Scientist: The site centres on a methionine, partway along a strand that a binder can pair with. The target is a Peptidase S24/S26A/S26B/S26C domain-containing protein from Betaproteobacteria.

Its sequence is: MGADAGAAATRPREPTASSGFGSPGSDFTVRRIDLNDALIRHPQATFVMRAAGDAMAGAGVGSGDVLLVDRAVTPQHGHLVIARLNGELLCRRLVRQGGVIALETAETPAQRVLCNEAQPLEVWGVVTTVIRQLLT

The starting design, a 78-residue minibinder, is: MEEALRENRQRLLDAKISEEDVDDIIRQAREYVARGPPEGEVQPLPVVHVKDEEGNWVLVFWYLDGDRLVMFILKVPN

In silico complex, binder last:
């Protein structure tokens, strides 16, 4: 999205897209947010997955949610990741702290799989965004 | 379903994606509808990364919600 064609209104702020919030013609100027630019840091490395089940509901990932997964992000402790375990792709929280490497669900209690030489950590990508449509 | 594919074809053209890329995307979507969605806790969605006629990256992905094809066209400025 280019710079400010709506600056024809000579306001000190960016052009507006409206839904009653920051309506055109008001003294309030609403900066338009490009969610793709804000959320997709590495377009060539960004993939999309759909979650099923409730293993990660405690982390805000519900069944049917759409996940943006960035393969260029280095996985870090606390990230939600897409990991391969026993041939399956799963969404889990990465634990990488205090000499422990593990993959956890977001349940109570969390179900944890330790990663070691017998079950090495295999992260496919880092989940950067969860999208849930409320009006379907 | 063919109506949904025609509507989505037009959306892709309106997004300034080349006819060649649009045709490839629609072919992939038709094949996906025929196969049905994969099973599992995490279900990779078909994603196509193309450039529009203005050089912007476009991510196109789709899934089935019941029998309804849902297609997203996300332009990512350079």
């Amino acid at each position: 999205m280019g710079a400010d064609a709506g600056a024809a209104a000579t306001r000190p702020r960016e052009p507006t897209a409206s839904s009653g919030f920051g309506s055109p013609g008001s003294d309030f100027t609403v900066r338009r947010i490009d969610l793709n630019d804000a959320l997709i840091r590495h377009p060539q490395a960004t993939f999309v997955m759909r979650a099923a089940g409730d293993a990660m509901a405690g982390a805000g990932v519900g069944s049917g949610d759409v996940l943006l997964v960035d393969r260029a992000v280095t996985p870090q402790h606390g990230h939600l990741v897409i990991a391969r375990l026993n041939g399956e792709l799963l969404c889990r929280r990465l634990v990488r702290q205090g000499g422990v490497i593990a993959l956890e669900t977001a349940e109570t209690p969390a179900q944890r799989v330790l990663c070691n030489e017998a079950q090495p950590l295999e992260v496919w990508g880092v989940v950067t965004t969860v999208i849930r449509q409320l009006l379907t | 379903m063919e109506e949904a594919l025609r509507e989505n074809r037009q959306r892709l053209l309106d997004a300034k994606i080349s006819e060649e890329d649009v045709d490839d995307i629609i072919r992939q979507a038709r094949e996906y509808v025929a196969r049905g969605p994969p099973e599992g806790e995490v279900q990779p969605l078909p994603v196509v990364h193309v450039k529009d006629e203005e050089g912007n990256w476009v991510l196109v992905f789709w899934y089935l919600d019941g029998d309804r094809l849902v297609m997203f066209i996300l332009k990512v400025p350079n």

How do they fit together?

Colleague: Every structure and outcome here is computed, and none comes from an experiment. That methionine is the target's M49. Binder residues E41, Q43 and L45 form backbone hydrogen bonds with target A52, R50 and V48, while binder V42 and P44 rest against M49. Further binder strands cover the target from N36 to F47.

Scientist: Take F61M. The binder's F61, on its third strand, lies against target V48 and V66. What does methionine do there?

Colleague: It is expected to hurt, so F61 stays. The model cannot place this mutant with confidence, which leaves no new contacts to interpret. A flexible chain may cover those valines less well than a flat ring.

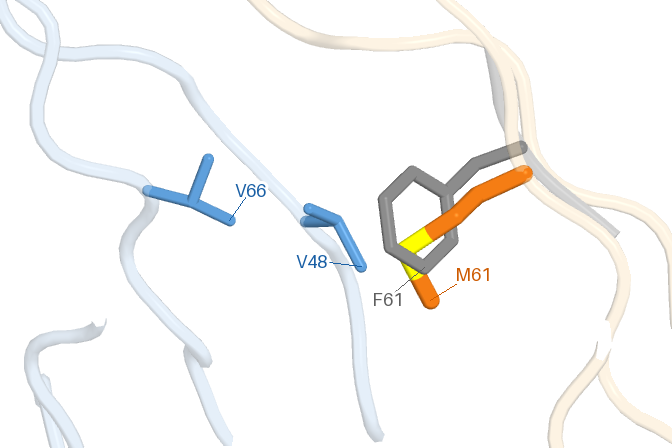
F61M near target V48 and V66, with the old side chain gray, the new one orange and target residues blue. Only one of the repeated predictions is pictured each time, with dashes for its possible hydrogen bonds; some don't hold up in repeat predictions, and the text doesn't count them.

Scientist: What about L45V? This binder leucine, in the loop after the first strand, pairs with the backbone of target V48 and touches V48, M49 and R50.

Colleague: The modelled interface improves greatly, and this becomes the best design so far. V45 keeps the same hydrogen bonding and neighbours, while binder V47 loses its contact with target V48. Those contacts don't explain the gain. Valine branches close to the backbone and favors an extended chain, so it may steady the pairing.

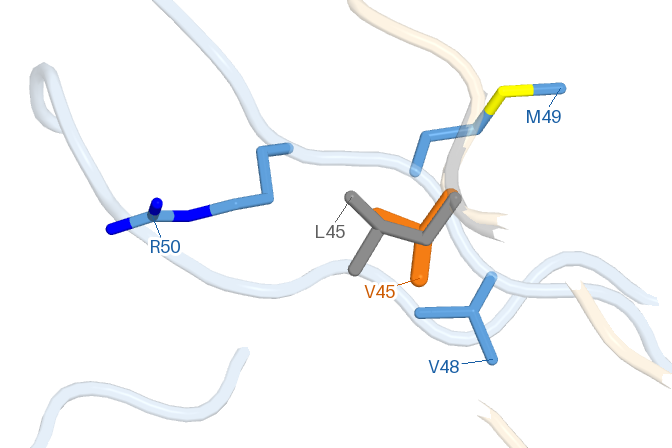
L45V beside target V48, M49 and R50.

Scientist: With V45 in place, how does L74Y fare? Binder L74, on the fourth strand, touches N36 in a target helix.

Colleague: That mutant is far less likely to bind, by the model, and L74 stays. The tyrosine meets A7, near the target's N-terminus, and the binder shifts. Binder H49 comes off target F47, and binder W57 and L59 come off P43. The larger ring probably doesn't fit beside the helix.

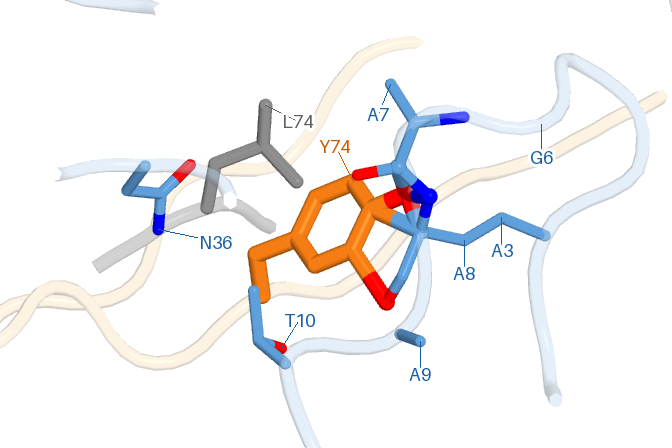
L74Y with target N36, A3 and the stretch from G6 to T10.

Scientist: And H49T? The binder's H49, on the second strand, hydrogen bonds to the backbone of target P43 and T46 and leans on Q44 and F47.

Colleague: It is expected to be a much weaker binder, so the histidine remains. Threonine only grazes P43, and binder V47 loses target F47. Threonine can hydrogen bond too, but it seems too short to reach the backbone groups that the histidine ring bridges.

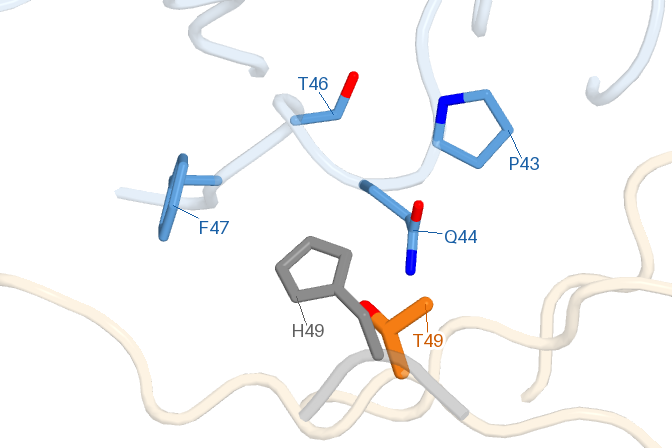
H49T with target P43, Q44, T46 and F47.

Scientist: Suppose F61M is made in the design carrying V45, where the binder's phenylalanine touches just target V48.

Colleague: The modelled interface deteriorates sharply, and we keep F61. Methionine makes only faint contact with V48, and the binder moves. Some contacts appear, including a salt bridge from binder D65 to target R50, but binder H49 loses its hydrogen bond to P43 and its contact with Q44. The ring may help hold the whole sheet in position.

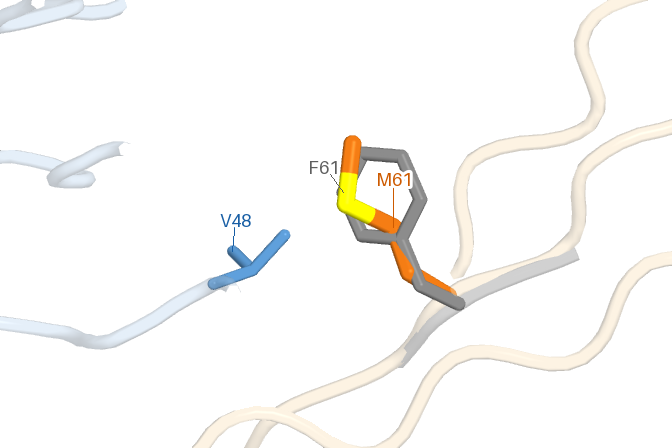
F61M near target V48, with the old binder laid onto the new pose.

Scientist: Then how about F61L, putting a branched hydrocarbon in place of that ring against target V48?

Colleague: That is expected to hurt badly, and it is dropped. Leucine hardly reaches V48, and binder L74 loses target N36. Being hydrophobic is apparently not enough here, and phenylalanine's size and shape seem to matter.

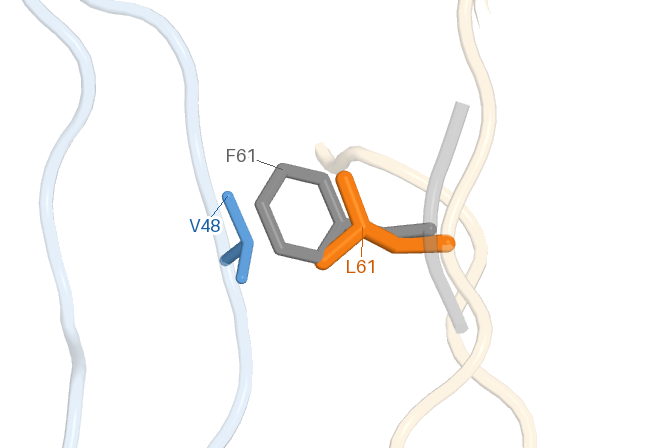
F61L near target V48.

Scientist: On the same binder strand, L59 rests on target P43 and T46. What happens with L59R?

Colleague: By the model, the mutant is much less likely to bind, so L59 stays. Arginine hydrogen bonds to target N36 in place of the leucine's contacts. The salt bridge from binder D65 to R50 appears, but binder P44 loses target M49, V47 loses F47, and H49 loses its bond to P43. A long, charged chain probably makes a poor cover for a proline and a threonine, whatever polar contacts it gains.

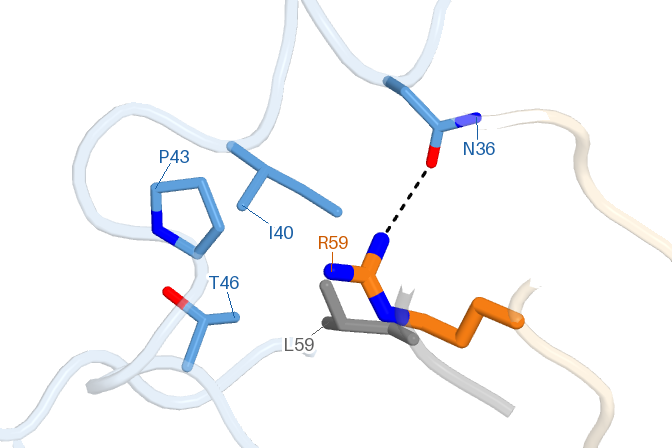
L59R among target N36, I40, P43 and T46.

Scientist: What does V47G do? That binder valine sits on the second strand and touches target F47.

Colleague: We keep the valine, because the mutant is expected to be a far weaker binder. Glycine has no lasting contact with the target. Binder L59 picks up target I40, but binder P44 loses M49. Removing the side chain uncovers a hydrophobic spot, and glycine's flexibility may also loosen the strand.

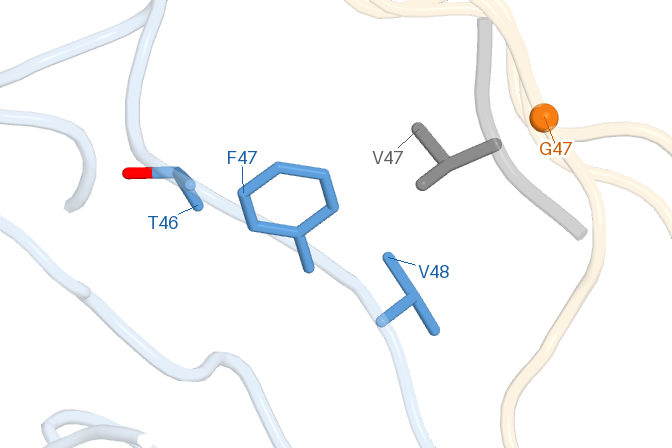
V47G beside target T46, F47 and V48.

Scientist: Consider F61H, which puts a different aromatic ring where the binder's phenylalanine meets target V48.

Colleague: The modelled interface deteriorates severely, and F61 is retained. The model finds no reliable placement for this mutant, so I can't describe new contacts. Histidine is smaller and more polar. Taken with methionine and leucine, this suggests the position needs a ring that is both large and nonpolar.

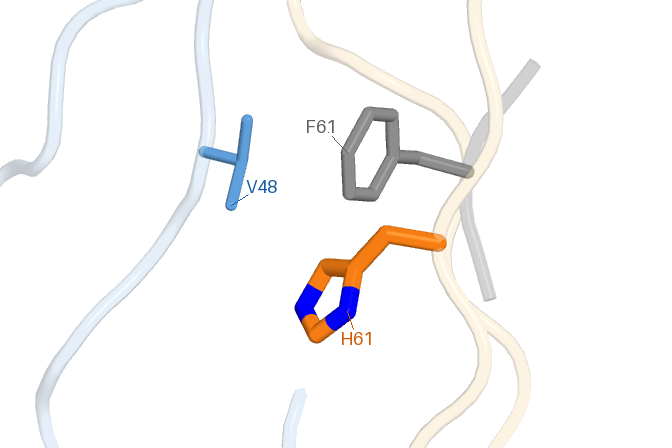
F61H near target V48.

Scientist: And P77Y? The binder's P77, in the loop at its C-terminus, touches target D37.

Colleague: Predicted binding is about the same, and the proline stays. Y77 hydrogen bonds to D37 through its own backbone, so the contact doesn't rely on the new ring. This edge of the interface may simply be tolerant.

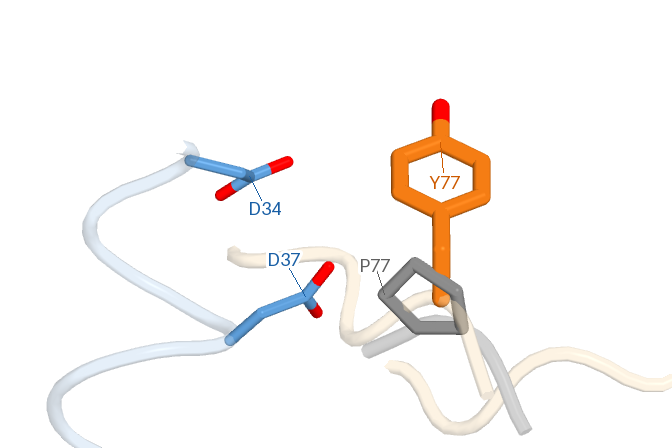
P77Y with target D34 and D37.

Scientist: Next door, on the binder's fourth strand, V76 lies against target I40 and P43. What about V76H?

Colleague: It is less likely to bind, by the model, and isn't carried forward. Histidine instead hydrogen bonds to target D34 and touches D34 and N36. Binder D65 gains its salt bridge and L74 a backbone bond to N36, but binder V47 loses F47 and H49 loses its bond to P43. The polar gains apparently don't make up for leaving the hydrophobic patch.

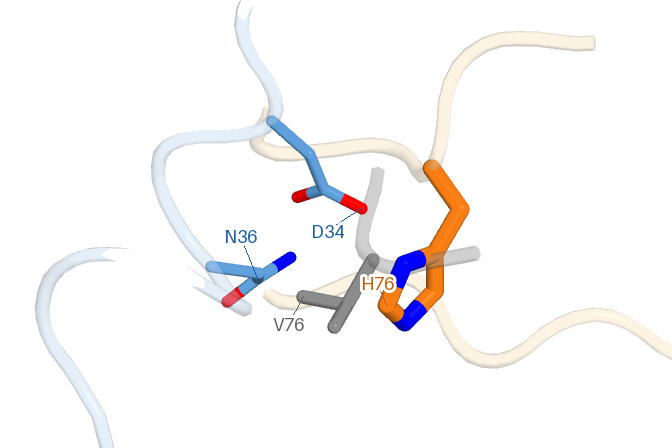
V76H with target D34 and N36, the old binder laid onto the new pose.

Scientist: A29M is in the binder's second helix, where the alanine makes no consistent contact with the target. What follows?

Colleague: It is expected to help, and the design with L45V+A29M is now the best so far. Methionine makes no consistent target contact either, so the interface doesn't explain this. It might improve the binder's internal packing, but that is a guess.

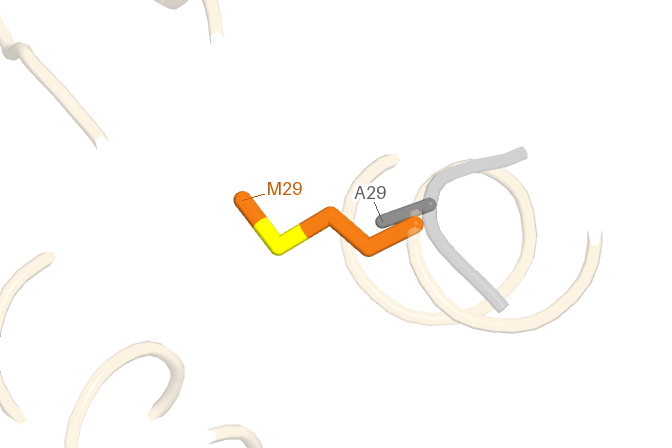
A29M, with no target residue close enough to be drawn.

Scientist: What if we make V45L in that design? Binder V45 pairs with the backbone of target V48 and touches V48, M49 and R50.

Colleague: The result is expected to be a weaker binder, so V45 stays. Leucine has the same partners, although binder Y63 loses target V66. The predictions favor valine in both directions of the swap, which fits the idea that shape or backbone preference matters here.

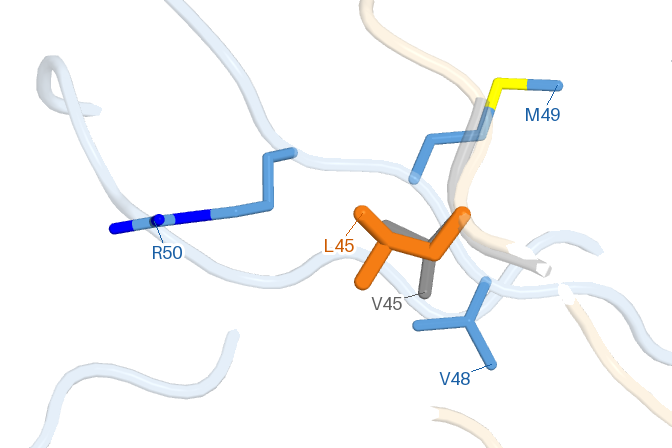
V45L beside target V48, M49 and R50.

Scientist: How does Y63M do? This binder tyrosine, on the third strand, lies against target R50 and V66.

Colleague: The mutant is more likely to bind, by the model, and Y63M joins the best design so far. Methionine keeps both contacts, while binder L64 loses its backbone hydrogen bond to R50. The contacts offer no clear reason for the gain. A flexible, nonpolar chain may settle more easily against the valine and the hydrocarbon stem of the arginine.

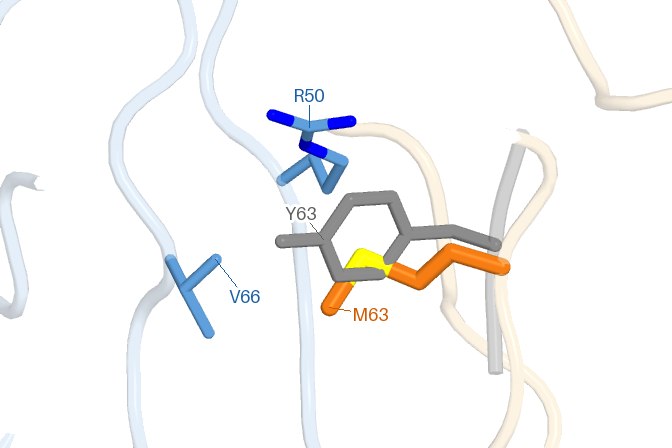
Y63M with target R50 and V66.

Scientist: E7R reverses a charge in the binder's first helix, where the glutamate has no regular target partner. Does that matter?

Colleague: The modelled interface is essentially unchanged, and E7 stays. Arginine finds no regular partner either, so the charge is probably too far from the site to count.

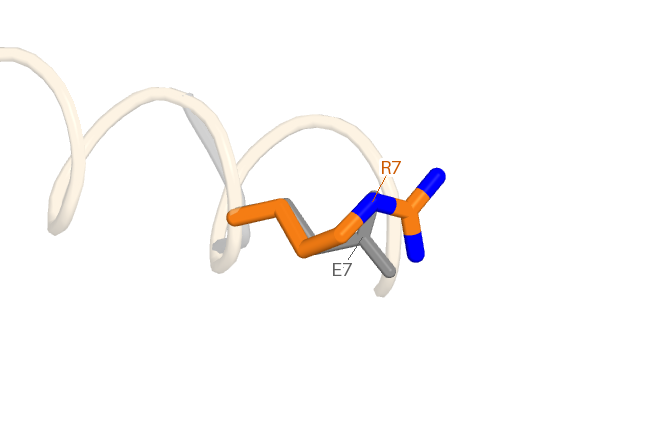
E7R, with no target residue near enough to be shown.

Scientist: And E54D? That glutamate is in a binder loop and has no sustained contact with the target.

Colleague: It is expected neither to help nor to hurt, so E54 remains. Aspartate also stays clear of the target. It keeps the charge on a shorter chain, which presumably changes little.

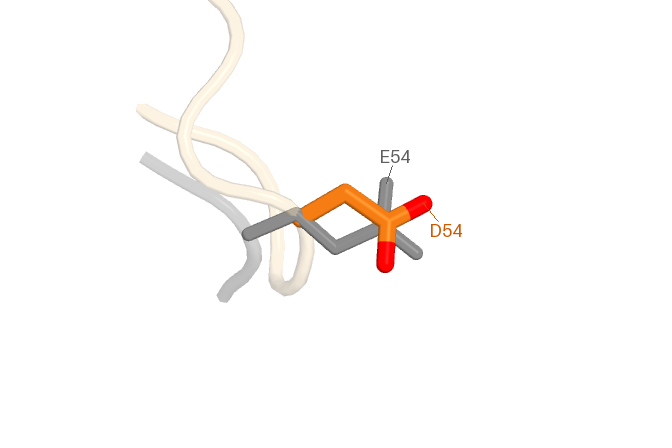
E54D, with no target residue within drawing range.

Scientist: Which design comes out best overall?

Colleague: The one carrying A29M+L45V+Y63M. It is expected to be a much stronger binder than the starting design, and the model is confident in its interface.

Its sequence is: MEEALRENRQRLLDAKISEEDVDDIIRQMREYVARGPPEGEVQPVPVVHVKDEEGNWVLVFWMLDGDRLVMFILKVPN

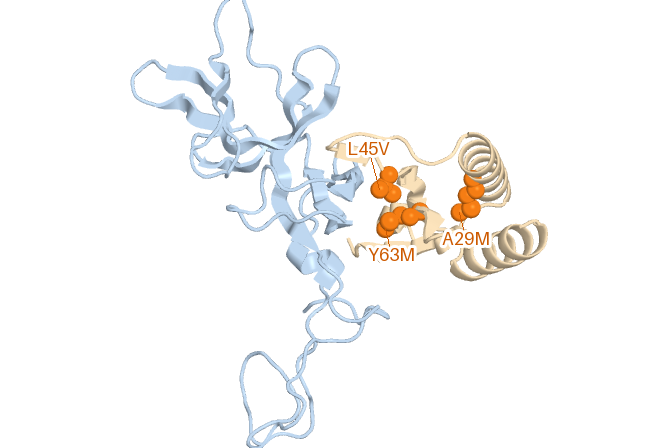
The whole final complex, with the target pale blue, the binder pale orange and the side chains that differ from the start as orange spheres.

Scientist: So what does this target want from a binder?

Colleague: The predictions favor backbone pairing with target V48, R50 and A52, with valine rather than leucine at binder position 45. Along that stretch, binder V42 sits among target M49, I82, L89, L90 and C91, and binder E41 forms a salt bridge with R92, though no mutant tests either residue.

Across the binder's sheet, they favor H49 for reaching the backbone of target P43 and T46, and the large nonpolar ring of F61 against V48. They also favor aliphatic side chains, with binder V47 on target F47, L59 on P43 and T46, L74 on N36, and V76 on I40 and P43. Methionine is preferred to tyrosine at binder position 63 and to alanine at 29, away from the interface. Positions 7, 54 and 77 tolerate the mutations tried.

The changes to avoid are shortening binder residues 47 or 49, putting a bulky ring at 74, and swapping F61 for something smaller or more flexible. The predictions also disfavor trading the hydrophobic contacts at 59 and 76 for new hydrogen bonds.